Designing a minibinder against endoribonuclease YbeY

The target was endoribonuclease YbeY from Candidatus Woykebacteria: MNYKVVAYVEPHYPIKKSVLVVAAEATLSAENVKGKVSLVISVIGDRKMRELNKKYLNLDKPTDVLSFAYSLDTGKPKTFVTPPSSYLNLGDILISYPQLLDRAAKEDIMVDDMARILVIHGVLHLLGFDHENPHDAAEMERLEDTIFSKTTS

The starting binder had this sequence: NKEEERELEALKLLLMLRIEQIAEQIDEEAGERLIKIFEKMVDSMSIEELKELLSEVLDKYMN

All structures and binding outcomes described here were predicted by computation, and none has been measured.

Swapped into the starting binder, the replacements E56->N and L58->F in its third helix did not appreciably alter predicted binding. Neither design could be placed on the target with confidence, so there were no contacts to compare. The starting design remained the incumbent, the best design so far.

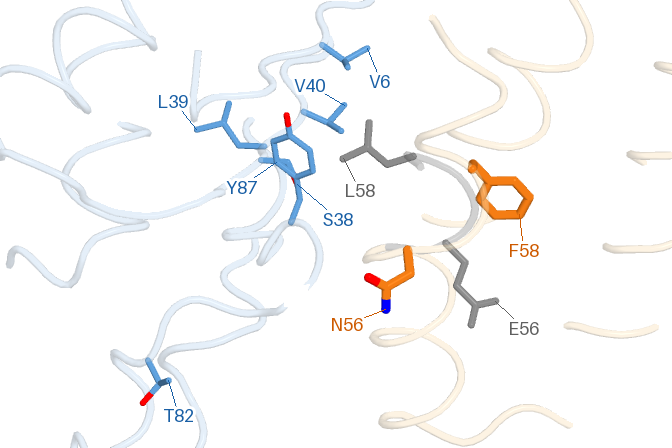
The replacements L58->F and E56->N are shown near target V6, V40 and Y87, with old side chains gray, new ones orange and target residues blue. Only one of the repeated predictions is pictured each time, with dashes for its possible hydrogen bonds; only those that persist from model to model count as bonds in the text.

For L13->V in the first helix and D59->S in the third, the model expected binding to hold about level. This variant did settle into a defined position, with V13 against the target's E51, L52 and K55, and S59 making no lasting contact. That brought no clear advantage, and neither replacement was kept.

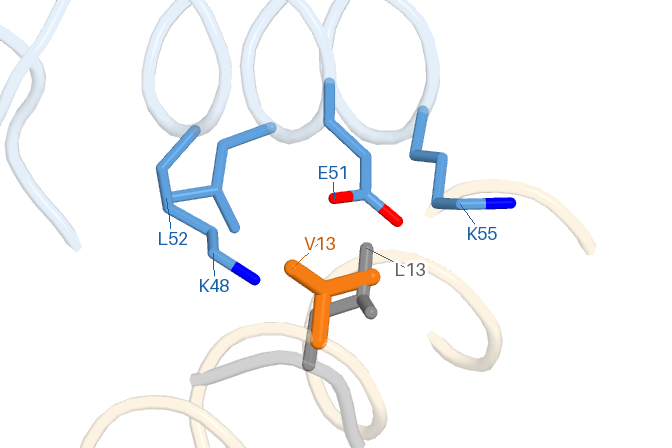
The replacement L13->V is shown with target K48, E51, L52 and K55.

With L14->Y in the first helix, the result was a looser predicted binder than the incumbent. Tyrosine is bulkier and more polar than leucine and may have fitted poorly, but neither design had a reliable placement to show why. Leucine stayed.

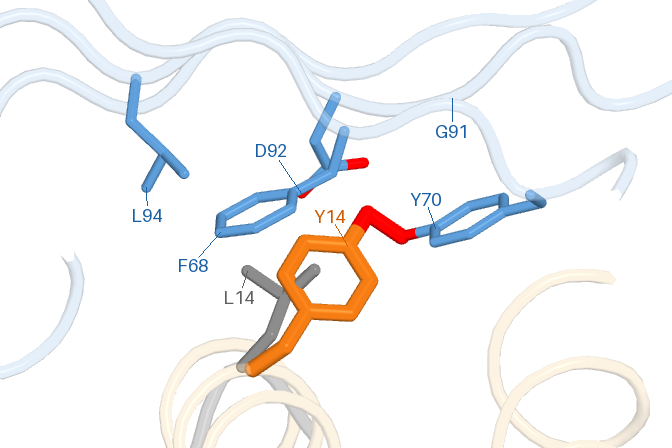
The replacement L14->Y is shown with target F68, Y70, D92 and L94.

The variant with E48->Q and E56->H had a modelled grip about as tight as before. Removing these negative charges from the third helix left its position on the target unresolved, and it was set aside.

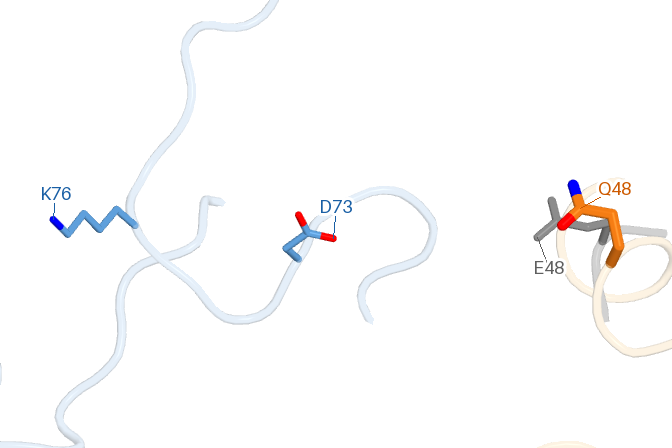
The replacement E48->Q is shown with target D73 and K76.

Introduced into the incumbent, E52->Q made little difference to predicted binding. The new glutamine, also in the third helix, had no consistent partner on the target, so there was no sign that the amide offered anything. It was not retained.

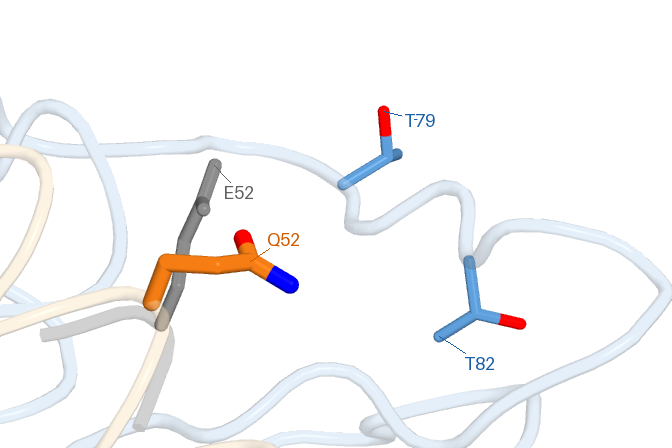
The replacement E52->Q is shown with target T79 and T82.

For E48->R and D59->E, both in the third helix, the model expected binding to rise. Where the incumbent had no dependable placement, E59 now lay against the target's S86 and hydrogen-bonded to the backbone of target Y87. R48 made no stable contact. Glutamate's longer reach may have helped, as may the charge reversal at position 48, but their effects could not be separated. This variant became the incumbent.

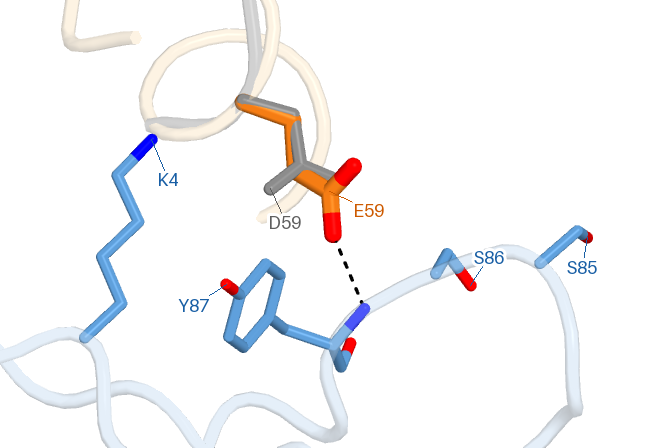
The replacement D59->E is shown with target K4, S86 and Y87.

With L17->I in the first helix, the result was about as tight a predicted binder as the incumbent. Leucine had rested on the target's I44 and K48, whereas isoleucine rested on K48 and L52. Elsewhere, binder E24 gained a hydrogen bond to target Y8, while binder M62 lost its packing on that ring. Either hydrophobic isomer seemed to serve, and the incumbent stood.

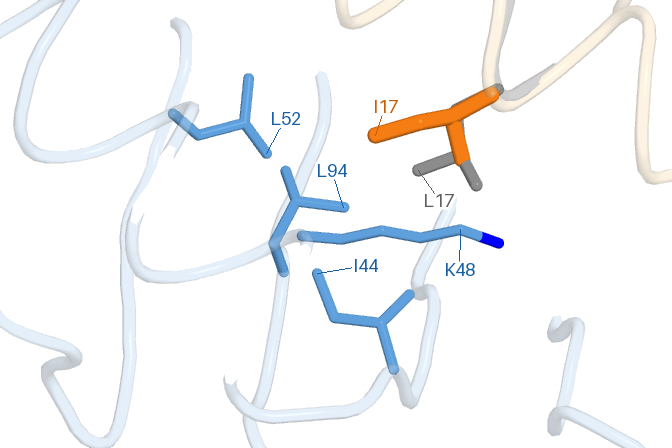
The replacement L17->I is shown with target I44, K48 and L52.

The variant combining L17->I, I35->K and M62->N had a tighter modelled grip than before. I17 again shifted toward target L52, and position 35, in the second helix, stayed clear of the target. In the binder's tail, M62 had packed on target V6 and Y8 and made a backbone hydrogen bond to K4, whereas N62 simply lay against K4 and V6. Binder R18 picked up target Y8, and E59 lost its bond to target Y87. Since L17->I alone had been neutral, the gain probably involved at least one of the other replacements. All three were carried forward.

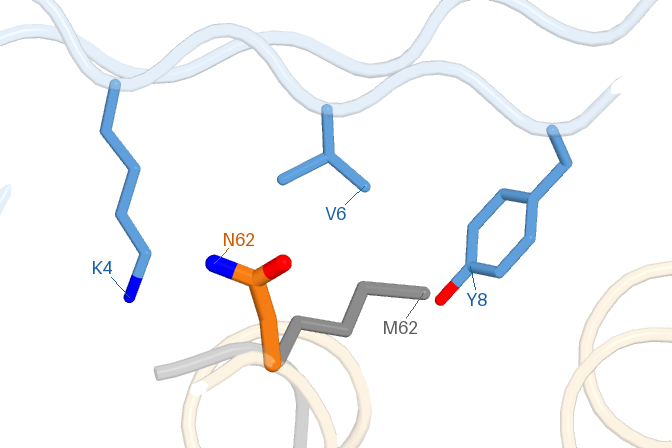
The replacement M62->N is shown with target K4, V6 and Y8.

Swapped into this incumbent, S55->N and E59->K in the third helix severely impaired predicted binding, and the variant could no longer be placed confidently. S55 had packed against and hydrogen-bonded to target N89, while E59 had only grazed target K4 and Y87. Asparagine may have been too large for serine's place, or the new lysine may have been repelled by target K4. Both were discarded.

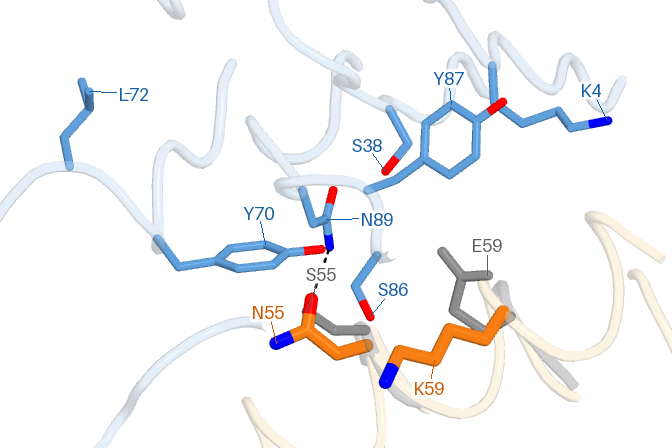
The replacements S55->N and E59->K are shown with target K4, Y87 and N89.

For E28->K, the model expected binding to stay about the same. This second-helix position made no sustained contact with the target under either charge, which probably explained the indifference. Glutamate was kept.

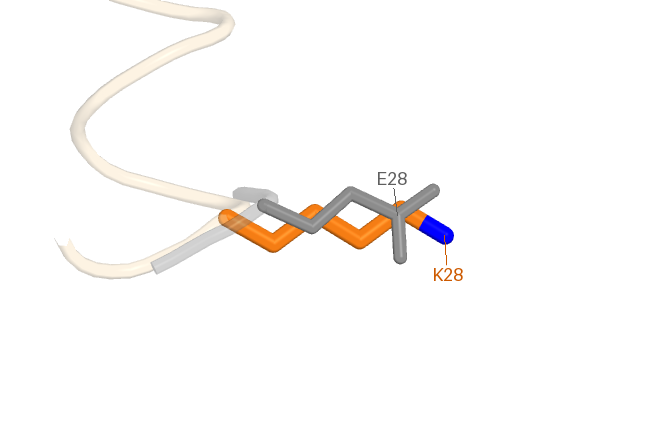
The replacement E28->K is shown, with no target residue near enough to draw.

With M41->K, also in the second helix, the result was a tighter predicted binder than the incumbent. Neither methionine nor lysine engaged the target, so the contacts did not explain the gain. An indirect effect on the binder's fold or overall charge was possible. The variant became the incumbent.

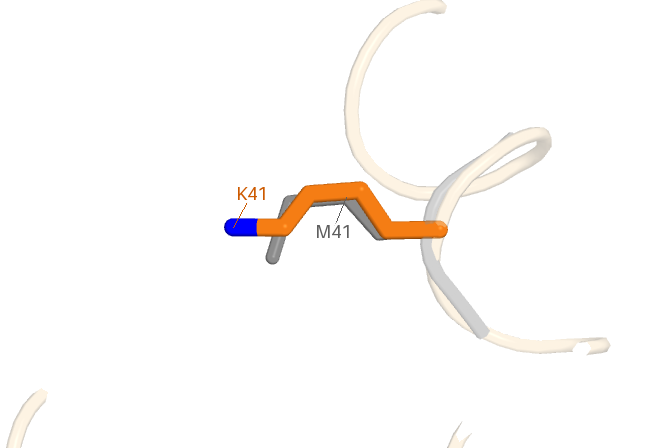
The replacement M41->K is shown, with no target residue within drawing range.

When E28->K was tried again, now alongside K41, the modelled grip was no appreciably tighter or looser than before. The position still had no regular partner on the target, and the replacement was again left out.

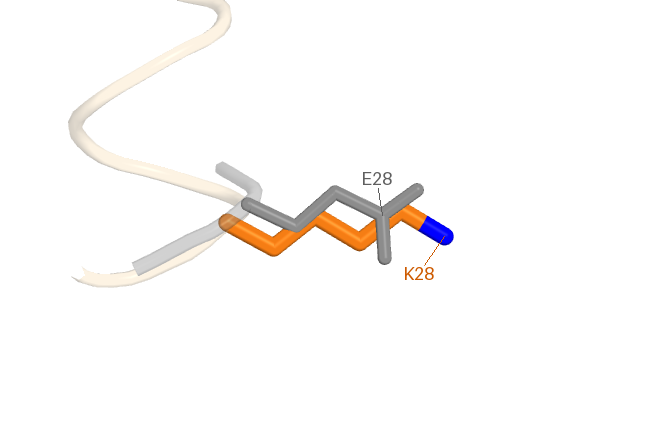
The replacement E28->K is shown in the binder carrying K41, with no target residue close enough to appear.

Introduced together, Q25->Y in the first helix and K51->M and L54->S in the third greatly weakened predicted binding. Y25 packed on target Y8 as glutamine had. M51 still touched target Y70 but could not form lysine's salt bridge with D73, and S54 lost leucine's contact with Y70. Binder R18, S55 and N62 also lost interactions, and new ones from L11, E24 and E59 did not compensate. Losing both the charge pair and the leucine's cover of Y70 was a plausible cause, though no replacement was isolated. The incumbent stood.

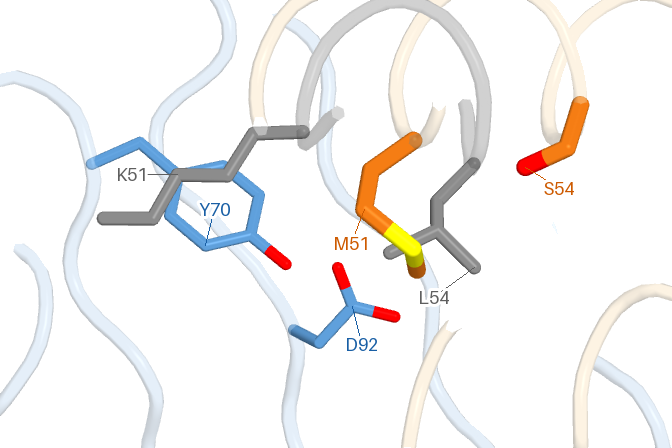
The replacements K51->M and L54->S are shown with target Y70 and D92, with the old binder overlaid on the new pose.

For E20->P, the model expected binding to fall steeply. Glutamate had formed a salt bridge with target K48, and proline made no lasting contact. Proline also lacks the backbone amide hydrogen that a helix needs, so it may have distorted the first helix. Consistent with that, binder R6 and L11 lost their packing on target Y56 and F68, respectively. A new backbone hydrogen bond from binder L58 to target K4 did not offset this, and E20 stayed.

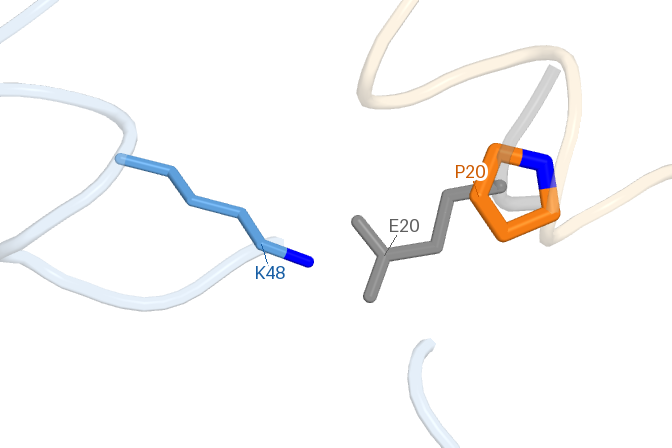
The replacement E20->P is shown with target K48.

With I17->Q, the result was a far looser predicted binder than the incumbent, and it had no reliable placement. Isoleucine had packed on target K48 and L52. Leucine had served about equally well here, so the site appeared to need a nonpolar side chain, and a polar amide would be costly to bury. Isoleucine was retained.

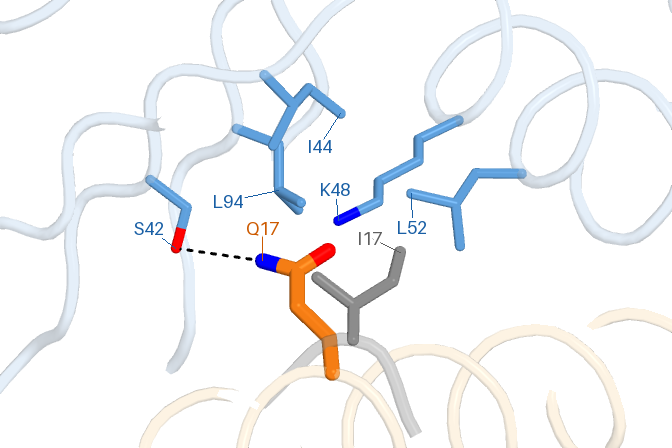
The replacement I17->Q is shown with target I44, K48 and L52.

The variant with E7->S and L54->I had a much looser modelled grip than before. Binder E7 had packed on target Y56, though close to the like charge of target D73. Serine removed that repulsion but hardly reached Y56. I54 still touched target Y70, yet binder R6, L11 and S55 lost their packing on target Y56, F68 and N89, respectively. The shorter serine or isoleucine's branching near the backbone may have unsettled the helices. Neither was kept.

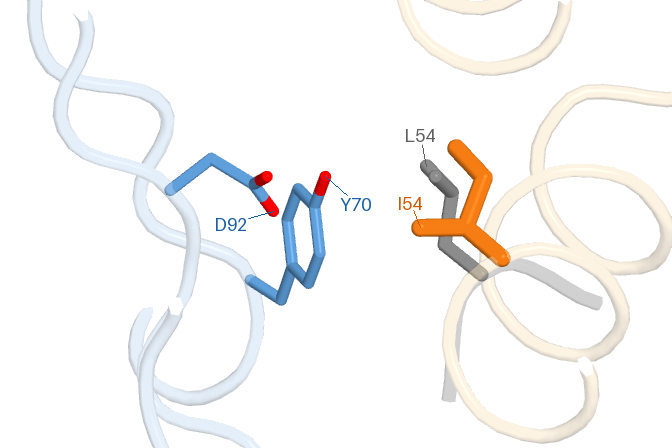
The replacement L54->I is shown with target Y70 and D92.

Swapped into the incumbent, I19->M in the first helix boosted predicted binding. Neither side chain held a contact with the target, but binder I26 newly packed on target Y8. The more flexible methionine may have adjusted how the helix sat, an indirect effect that the contacts could not confirm. The replacement was kept.

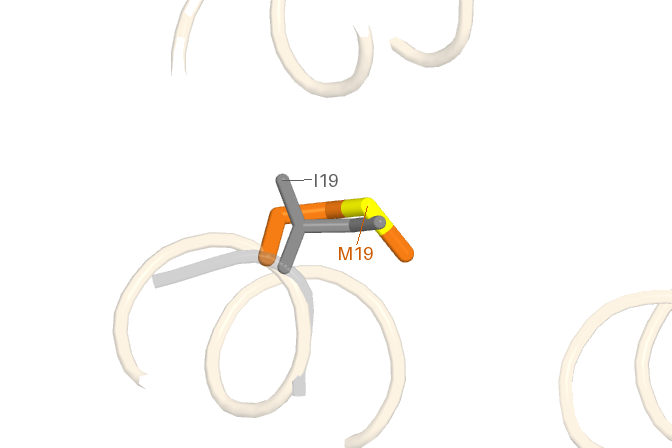
The replacement I19->M is shown, with no target residue near enough to include.

That variant was the best overall, confidently placed and predicted to bind far better than the start. It carried L17->I, I19->M, I35->K, M41->K, E48->R, D59->E and M62->N.

Its sequence was: NKEEERELEALKLLLMIRMEQIAEQIDEEAGERLKKIFEKKVDSMSIRELKELLSEVLEKYNN

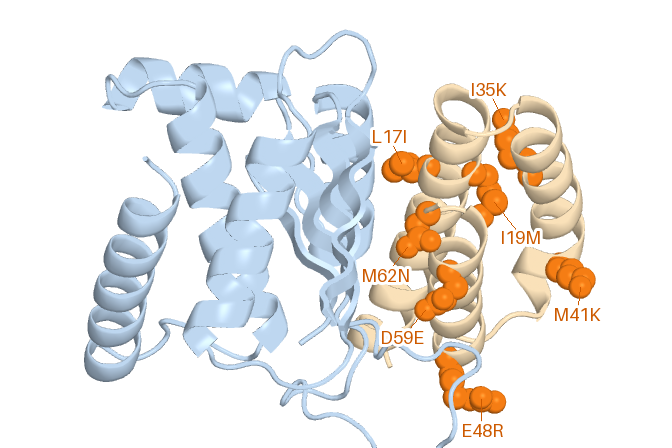
The final complex is shown with the target pale blue, the binder pale orange and side chains that differ from the start as orange spheres.

The predictions favored an interface carried by the binder's first and third helices. In the first, nonpolar A10, L11 and L14 covered target F68, L13 and I17 met target L52, and I26 met target Y8. Longer polar side chains bordered them: R6 and E7 lay on target Y56, R18 and E20 formed salt bridges with target D92 and K48, respectively, and Q21 and Q25 hydrogen-bonded to target S42 and the V9 backbone. In the third helix, K51 and L54 packed on target Y70, the small S55 bonded to target N89, L58 covered target V6 and V40, and E59 paired with target K4.

The clearest predicted preferences were leucine or isoleucine rather than glutamine at binder position 17, and glutamate rather than proline at 20. Tyrosine at 14 was also disfavored, though tested only in the starting design. Combined replacements argued more tentatively against shortening E7, altering K51 or L54, enlarging S55 or making position 59 positive. Away from the interface, the predictions favored methionine at 19 and lysine at 41, and were indifferent to charge reversal at 28.